The target is a blue (type 1) copper domain-containing protein from Nitrososphaerota, and the sequence used may be just one domain of it. The site is made almost entirely of loops, with a small contribution from a strand.

Target sequence: MKQTIKENTVDIVGIESPFFSPNIINVLPRQTITFDNIDGNQHTITSVKAGTIEPDGKFDSKLLAPGKKFEITLNEKGTYEYFCAVHPPMRGKIIIS

The starting binder is a nanobody, numbered sequentially along its chain rather than by an antibody scheme: QVQLQESGGGLVQAGGSLRLSCAASGNISSILQMGWYRQAPGKEREFVAGIYRTNTFYADSVKGRFTISRDNAKNTVYLQMNSLKPEDTAVYYCAAYDGDAPRFYWGQGTQVTVSS

Predicted structure:
Amino acid sequence: MKQTIKENTVDIVGIESPFFSPNIINVLPRQTITFDNIDGNQHTITSVKAGTIEPDGKFDSKLLAPGKKFEITLNEKGTYEYFCAVHPPMRGKIIIS
Amino acid sequence: QVQLQESGGGLVQAGGSLRLSCAASGNISSILQMGWYRQAPGKEREFVAGIYRTNTFYADSVKGRFTISRDNAKNTVYLQMNSLKPEDTAVYYCAAYDGDAPRFYWGQGTQVTVSS
């Protein structure tokens, strides 16, 4: 029997809450994290300084078209905040622990 | 470089309206999104409204009262603010996101004061 669990995947849902599903994801260091744009709009996954909209350069998908995926790995333990730079209310977190 | 020039701020009584404008100039070919942020005294700057292509989006606190629009021929975005409340008092900043940089460019801000 196939389990339908999407390991280490964040769906980009849309421009209305919840924006990302899950909006907080816990991942082990060096494991691949997949962002899957299942929305009809283009989006970015852009890392920011905590509590701000200031890009911090840790990752940036650039514009990600509907149906496209963006993959990253993060080595350092900690909390990483990101948002969609073209839809700023869309924010999420990655916890590497 | 991108230059943003805000205008239209001022003093208005609660329940009133104001319209802010932000004209963009310079090397704007890679600008993807434009919008408005605000900062009240002693508070952090917060998102108000944005526009990207045909999508508009708003902070929950302003939905139904504020409307963002864009005139592409003038490279100008507008913020129509209706039903203003004292808690809308802030400096309003225009921002533009350059997807190639990537970075935000910011205007100088325009004061909006809503008196009871």

Every structure and outcome here is a prediction, and none rests on a binding measurement.

In the starting model, the binder's L32 and Q33 (CDR1) and Y52 and F57 (CDR2) gather around target V86. In CDR3, Y97 rests on target A85, and F104 on target I53 and F83. Framework residues Y37 and W106 also meet target I53, while F47 covers target P88 and P89.

The first candidate combines Y97→R and F104→W in CDR3, and the calculation strongly disfavors it. No reliable pose emerges. A charge in place of the ring on target A85, or extra bulk against target I53 and F83, could each be responsible.

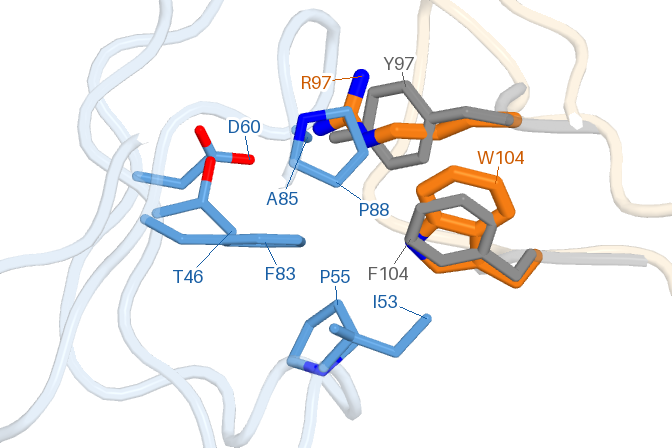
Y97→R and F104→W overlaid on the earlier pose near target I53, F83 and A85, with old side chains gray, new ones orange and target residues blue. Each close-up shows one of several predicted models, with close polar atoms joined by dashes; the discussion ignores those that don't recur across predictions.

L32→I and M34→R in CDR1, together with Y52→F in CDR2, are favored by the calculation and give the best design so far. I32 keeps leucine's contacts with target L63 and V86, and position 34 has no persistent target contact before or after. F52 trades the hydrogen bond to target Q42 for packing against it and adds L63 to its contacts with V86 and H87, which may suit this partly nonpolar patch. The binder's D100 backbone also gains a hydrogen bond to target K62. No single substitution can take the credit.

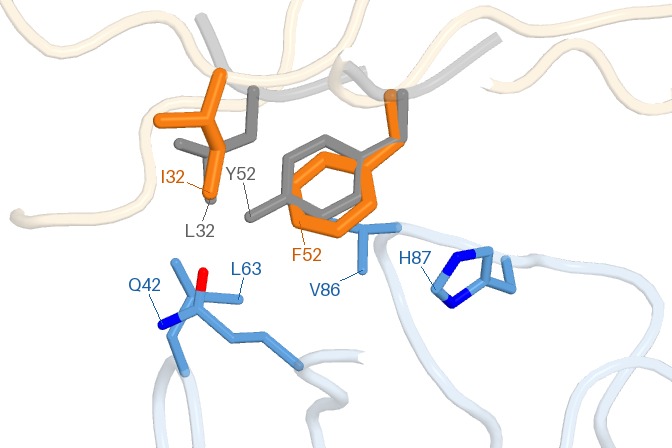
Y52→F and L32→I beside target Q42, L63, V86 and H87.

With these three carried forward, Y97→H is strongly disfavored. The tyrosine now spans target A85 and V86, whereas histidine reaches only A85. The binder's I32 also loses V86, and F52 loses target Q42 and H87, suggesting that the smaller, more polar ring unsettles neighboring loops.

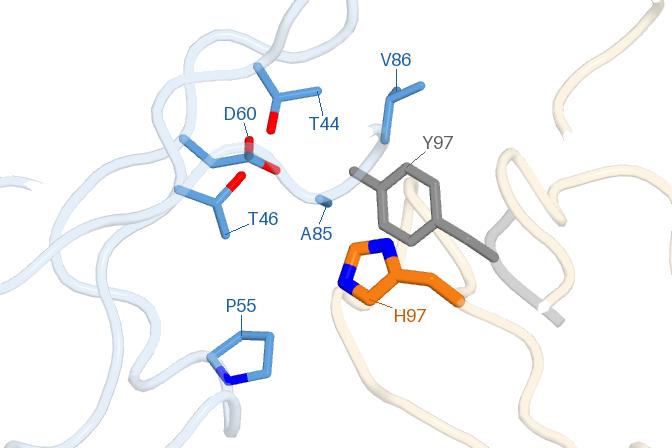
Y97→H near target T46, D60, A85 and V86.

The calculation also disfavors Y97→L, though less severely. Leucine still touches target A85 and V86, but the binder's I32 comes off V86, F52 off H87 and F104 off A85. Hydrophobic contact alone apparently does not replace what tyrosine provides.

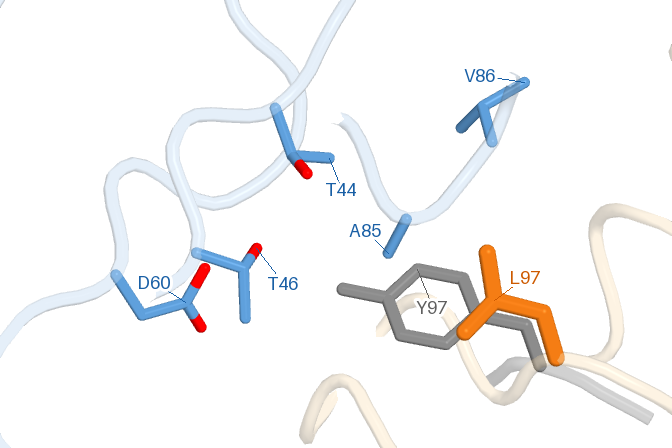
Y97→L near target T46, A85 and V86.

Pairing F57→I with Y97→R gives a strongly disfavored candidate that cannot be placed with confidence. The binder gives up the ring on target H87 as well as the one on A85 and V86, where a buried arginine would probably be costly.

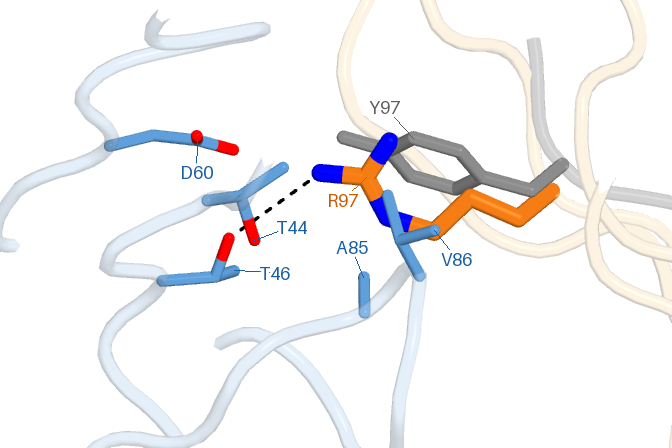
Y97→R near target D60, A85 and V86.

F57→E with Y97→V is heavily disfavored by the calculation, again without a dependable pose. The same two rings go, replaced by a carboxylate near target H87 and a short side chain that may leave a gap over A85. Their effects cannot be separated.

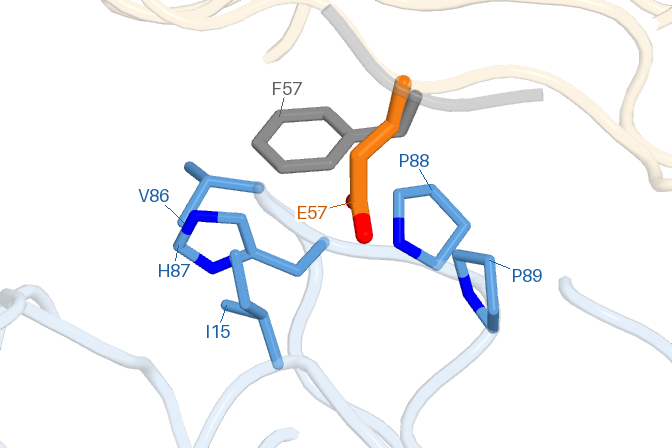
F57→E near target V86, H87, P88 and P89.

Next come F52→M and F104→M, which the calculation disfavors. M52 keeps target Q42 and V86 but loses L63 and H87, and M104 keeps target P55 but loses F83 and A85. Flexible methionines seem to cover these surfaces less well than flat rings. The binder's Y97 gains hydrogen bonds to target T46 and D60, but that does not rescue the candidate.

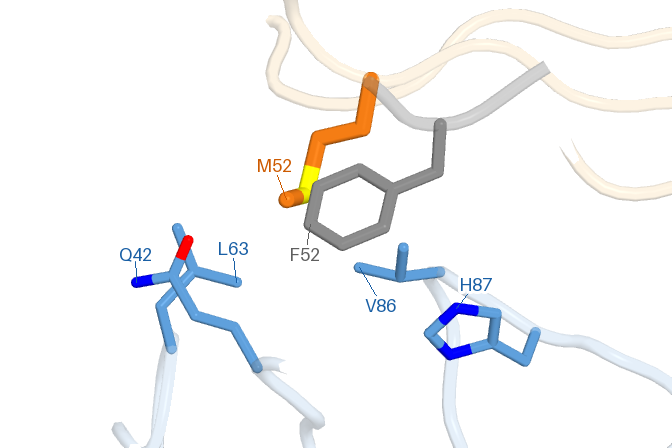
F52→M beside target Q42, L63, V86 and H87.

On its own, F52→R is strongly disfavored. The phenylalanine sits among target Q42, L63, V86 and H87, and with arginine no credible pose remains. A charge is probably hard to accommodate against the leucine and valine.

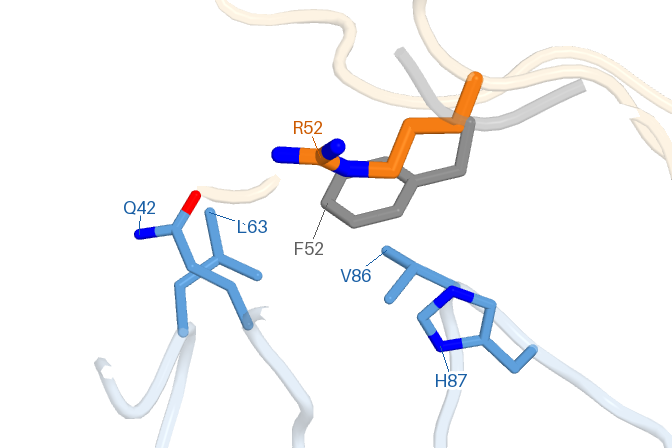
F52→R overlaid on the earlier pose near target Q42, L63, V86 and H87.

F57→Y with Y97→G is disfavored by the calculation. The nanobody docks differently, with Y57 lying on target T44, L63, A85 and V86 instead of H87, while G97 only grazes target P88. Y57 may be occupying surface vacated by the old tyrosine, so this says little about its merit in the original pose.

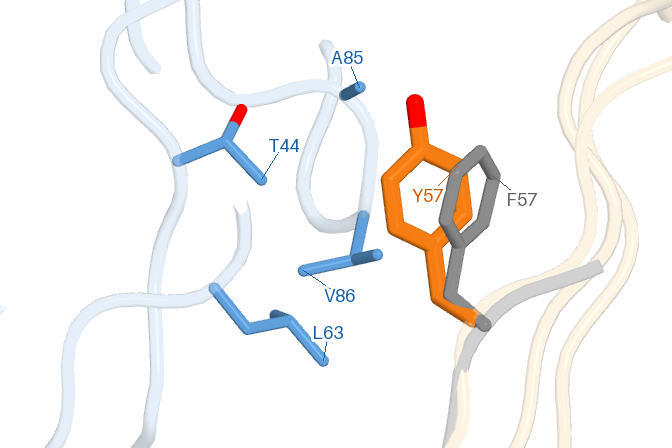
F57→Y near target T44, L63, A85 and V86, with the old binder overlaid on the new pose.

The triple substitution F52→E, Y97→R and F104→V is strongly disfavored, and its placement is uncertain. It strips the rings from a surface running from target L63 through V86 and A85 to F83, and introduces two charges. Any of these changes could contribute.

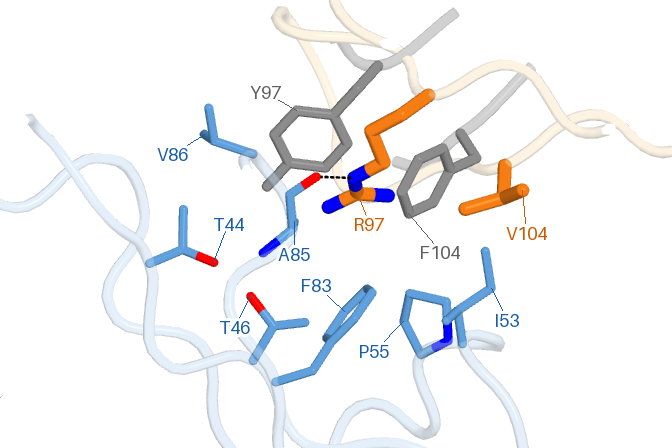
Y97→R and F104→V near target P55, F83, A85 and V86.

For F52→R combined with R53→G in CDR2, the calculation again returns a strongly disfavored result with no trustworthy pose. Glycine removes the side chain that hydrogen-bonds to target Q42, and dropping the neighboring positive charge does not make arginine acceptable at binder position 52.

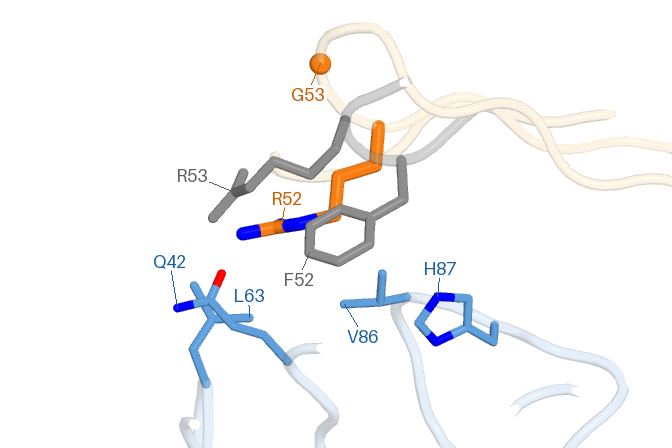
F52→R and R53→G near target Q42, L63, V86 and H87.

Within CDR3, Y97→S plus D100→N is heavily disfavored and yields no settled pose. The binder's D100 bonds to target K62 through its backbone, which asparagine could also do. Losing the ring over target A85 and V86 is therefore the likelier cause, although losing the charge may matter too.

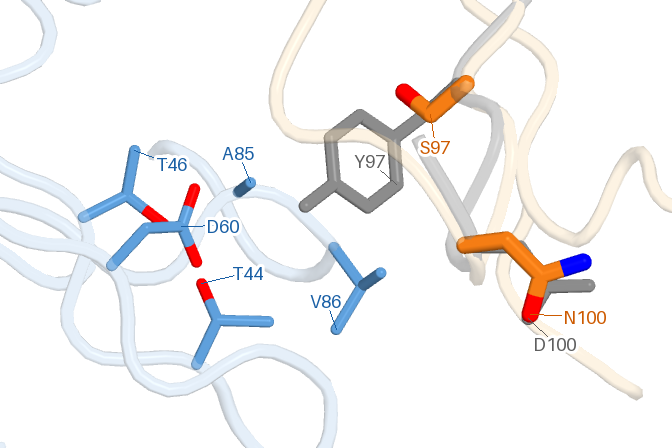
Y97→S and D100→N overlaid on the earlier pose near target D60, A85 and V86.

N55→R in CDR2 and P102→V in CDR3 are favored by the calculation, and both enter the best design so far. The asparagine only brushes target N41, whereas the longer arginine hydrogen-bonds to it. Proline lies against target K62, while valine packs on target P55 and D60. CDR3 seems to resettle: the G99 backbone bonds to K62 and F104 regains target I53, although Y97 loses V86 and F104 loses A85. Either substitution could drive the gain.

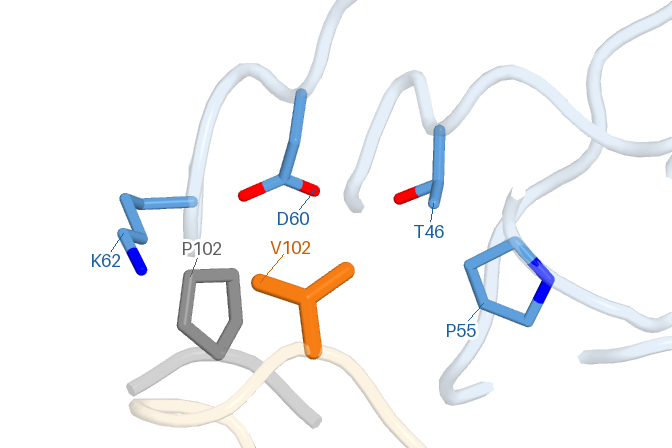
P102→V near target T46, P55, D60 and K62.

The calculation favors R53→E in CDR2, which is also carried forward. Both side chains hydrogen-bond to target Q42, whose amide can donate as well as accept. The contacts do not explain the improvement, though relief of repulsion with the binder's new R55 is one possibility.

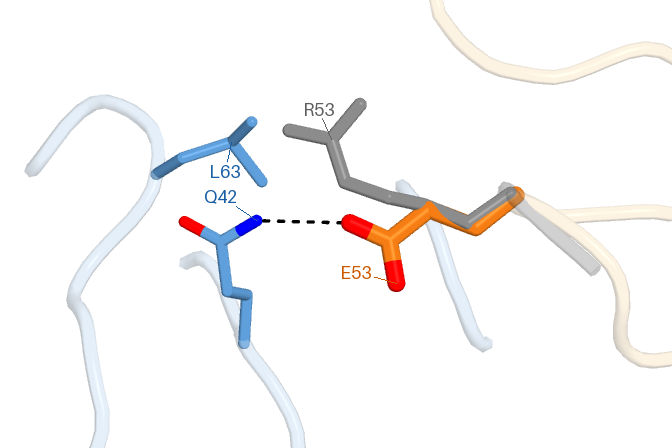
R53→E beside target Q42 and L63.

Y97→F, which removes only a hydroxyl, is strongly disfavored. Phenylalanine keeps target A85 and adds V86, while the binder's E53 loses its bond to target Q42. These changes hardly account for so large an effect. The hydroxyl may suit the polar surroundings of target T46 and D60, but the best design so far shows no steady hydrogen bond there.

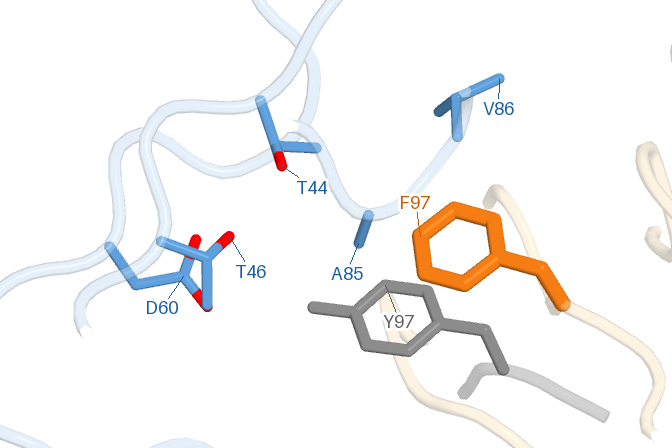
Y97→F near target T46, D60, A85 and V86.

In CDR1, Q33→L is disfavored by the calculation. Glutamine both packs on target V86 and hydrogen-bonds to its backbone, and leucine can only pack. The binder's F52 also loses target H87, though Y37 gains P88. The lost backbone bond plausibly contributes to the penalty.

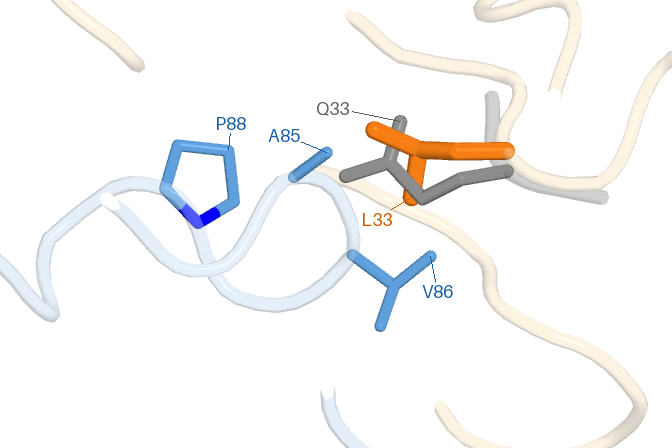
Q33→L near target A85, V86 and P88.

Reverting with I32→L leaves the calculation essentially indifferent, so isoleucine stays. Both isomers pack on target L63 and V86. The binder's Q33 loses its bond to the V86 backbone while Y37 gains target P88, so that bond is apparently not indispensable.

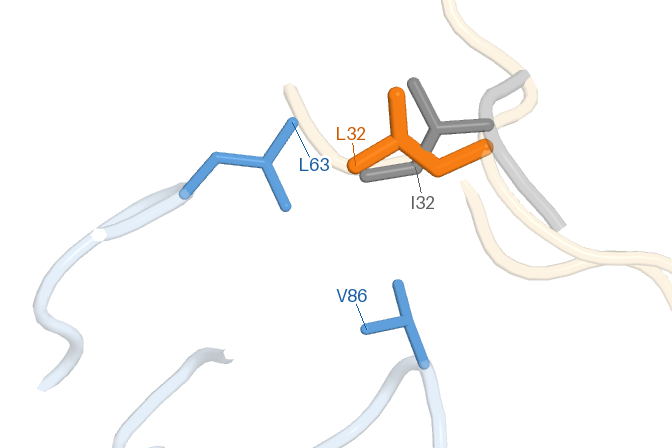
I32→L beside target L63 and V86.

The best design overall carries L32→I, M34→R, Y52→F, R53→E, N55→R and P102→V. It has a confidently predicted interface, and the calculation strongly favors it over the start.

Final sequence: QVQLQESGGGLVQAGGSLRLSCAASGNISSIIQRGWYRQAPGKEREFVAGIFETRTFYADSVKGRFTISRDNAKNTVYLQMNSLKPEDTAVYYCAAYDGDAVRFYWGQGTQVTVSS

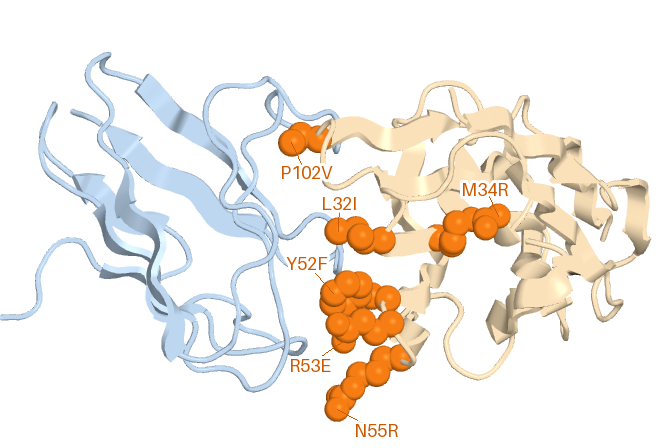
The final complex, with the target pale blue, the binder pale orange and side chains that differ from the start as orange spheres.

For this target, the predictions favor aromatic cover of the surface around A85, V86 and H87. Binder position 97 wants tyrosine on target A85, and even phenylalanine is no substitute. Position 52 suits phenylalanine among target Q42, L63, V86 and H87, with either isoleucine or leucine at 32. The binder's F57 on target H87 and P88, and F104 on target I53, P55 and F83, look worth keeping, though neither was changed alone. Framework Y37, F47 and W106 complete the packing but are untested.

Among polar contacts, the predictions favor the binder's Q33 at the target V86 backbone and E53 at target Q42, in a design whose G99 and D100 backbones bond to target K62. R55 and V102 are supported only as a pair, and the R55 bond to target N41 is not a steady feature of the final model. They argue against charge at binder position 52, any of the tested replacements for Y97, leucine at 33, and trading the interface rings for smaller or more flexible side chains.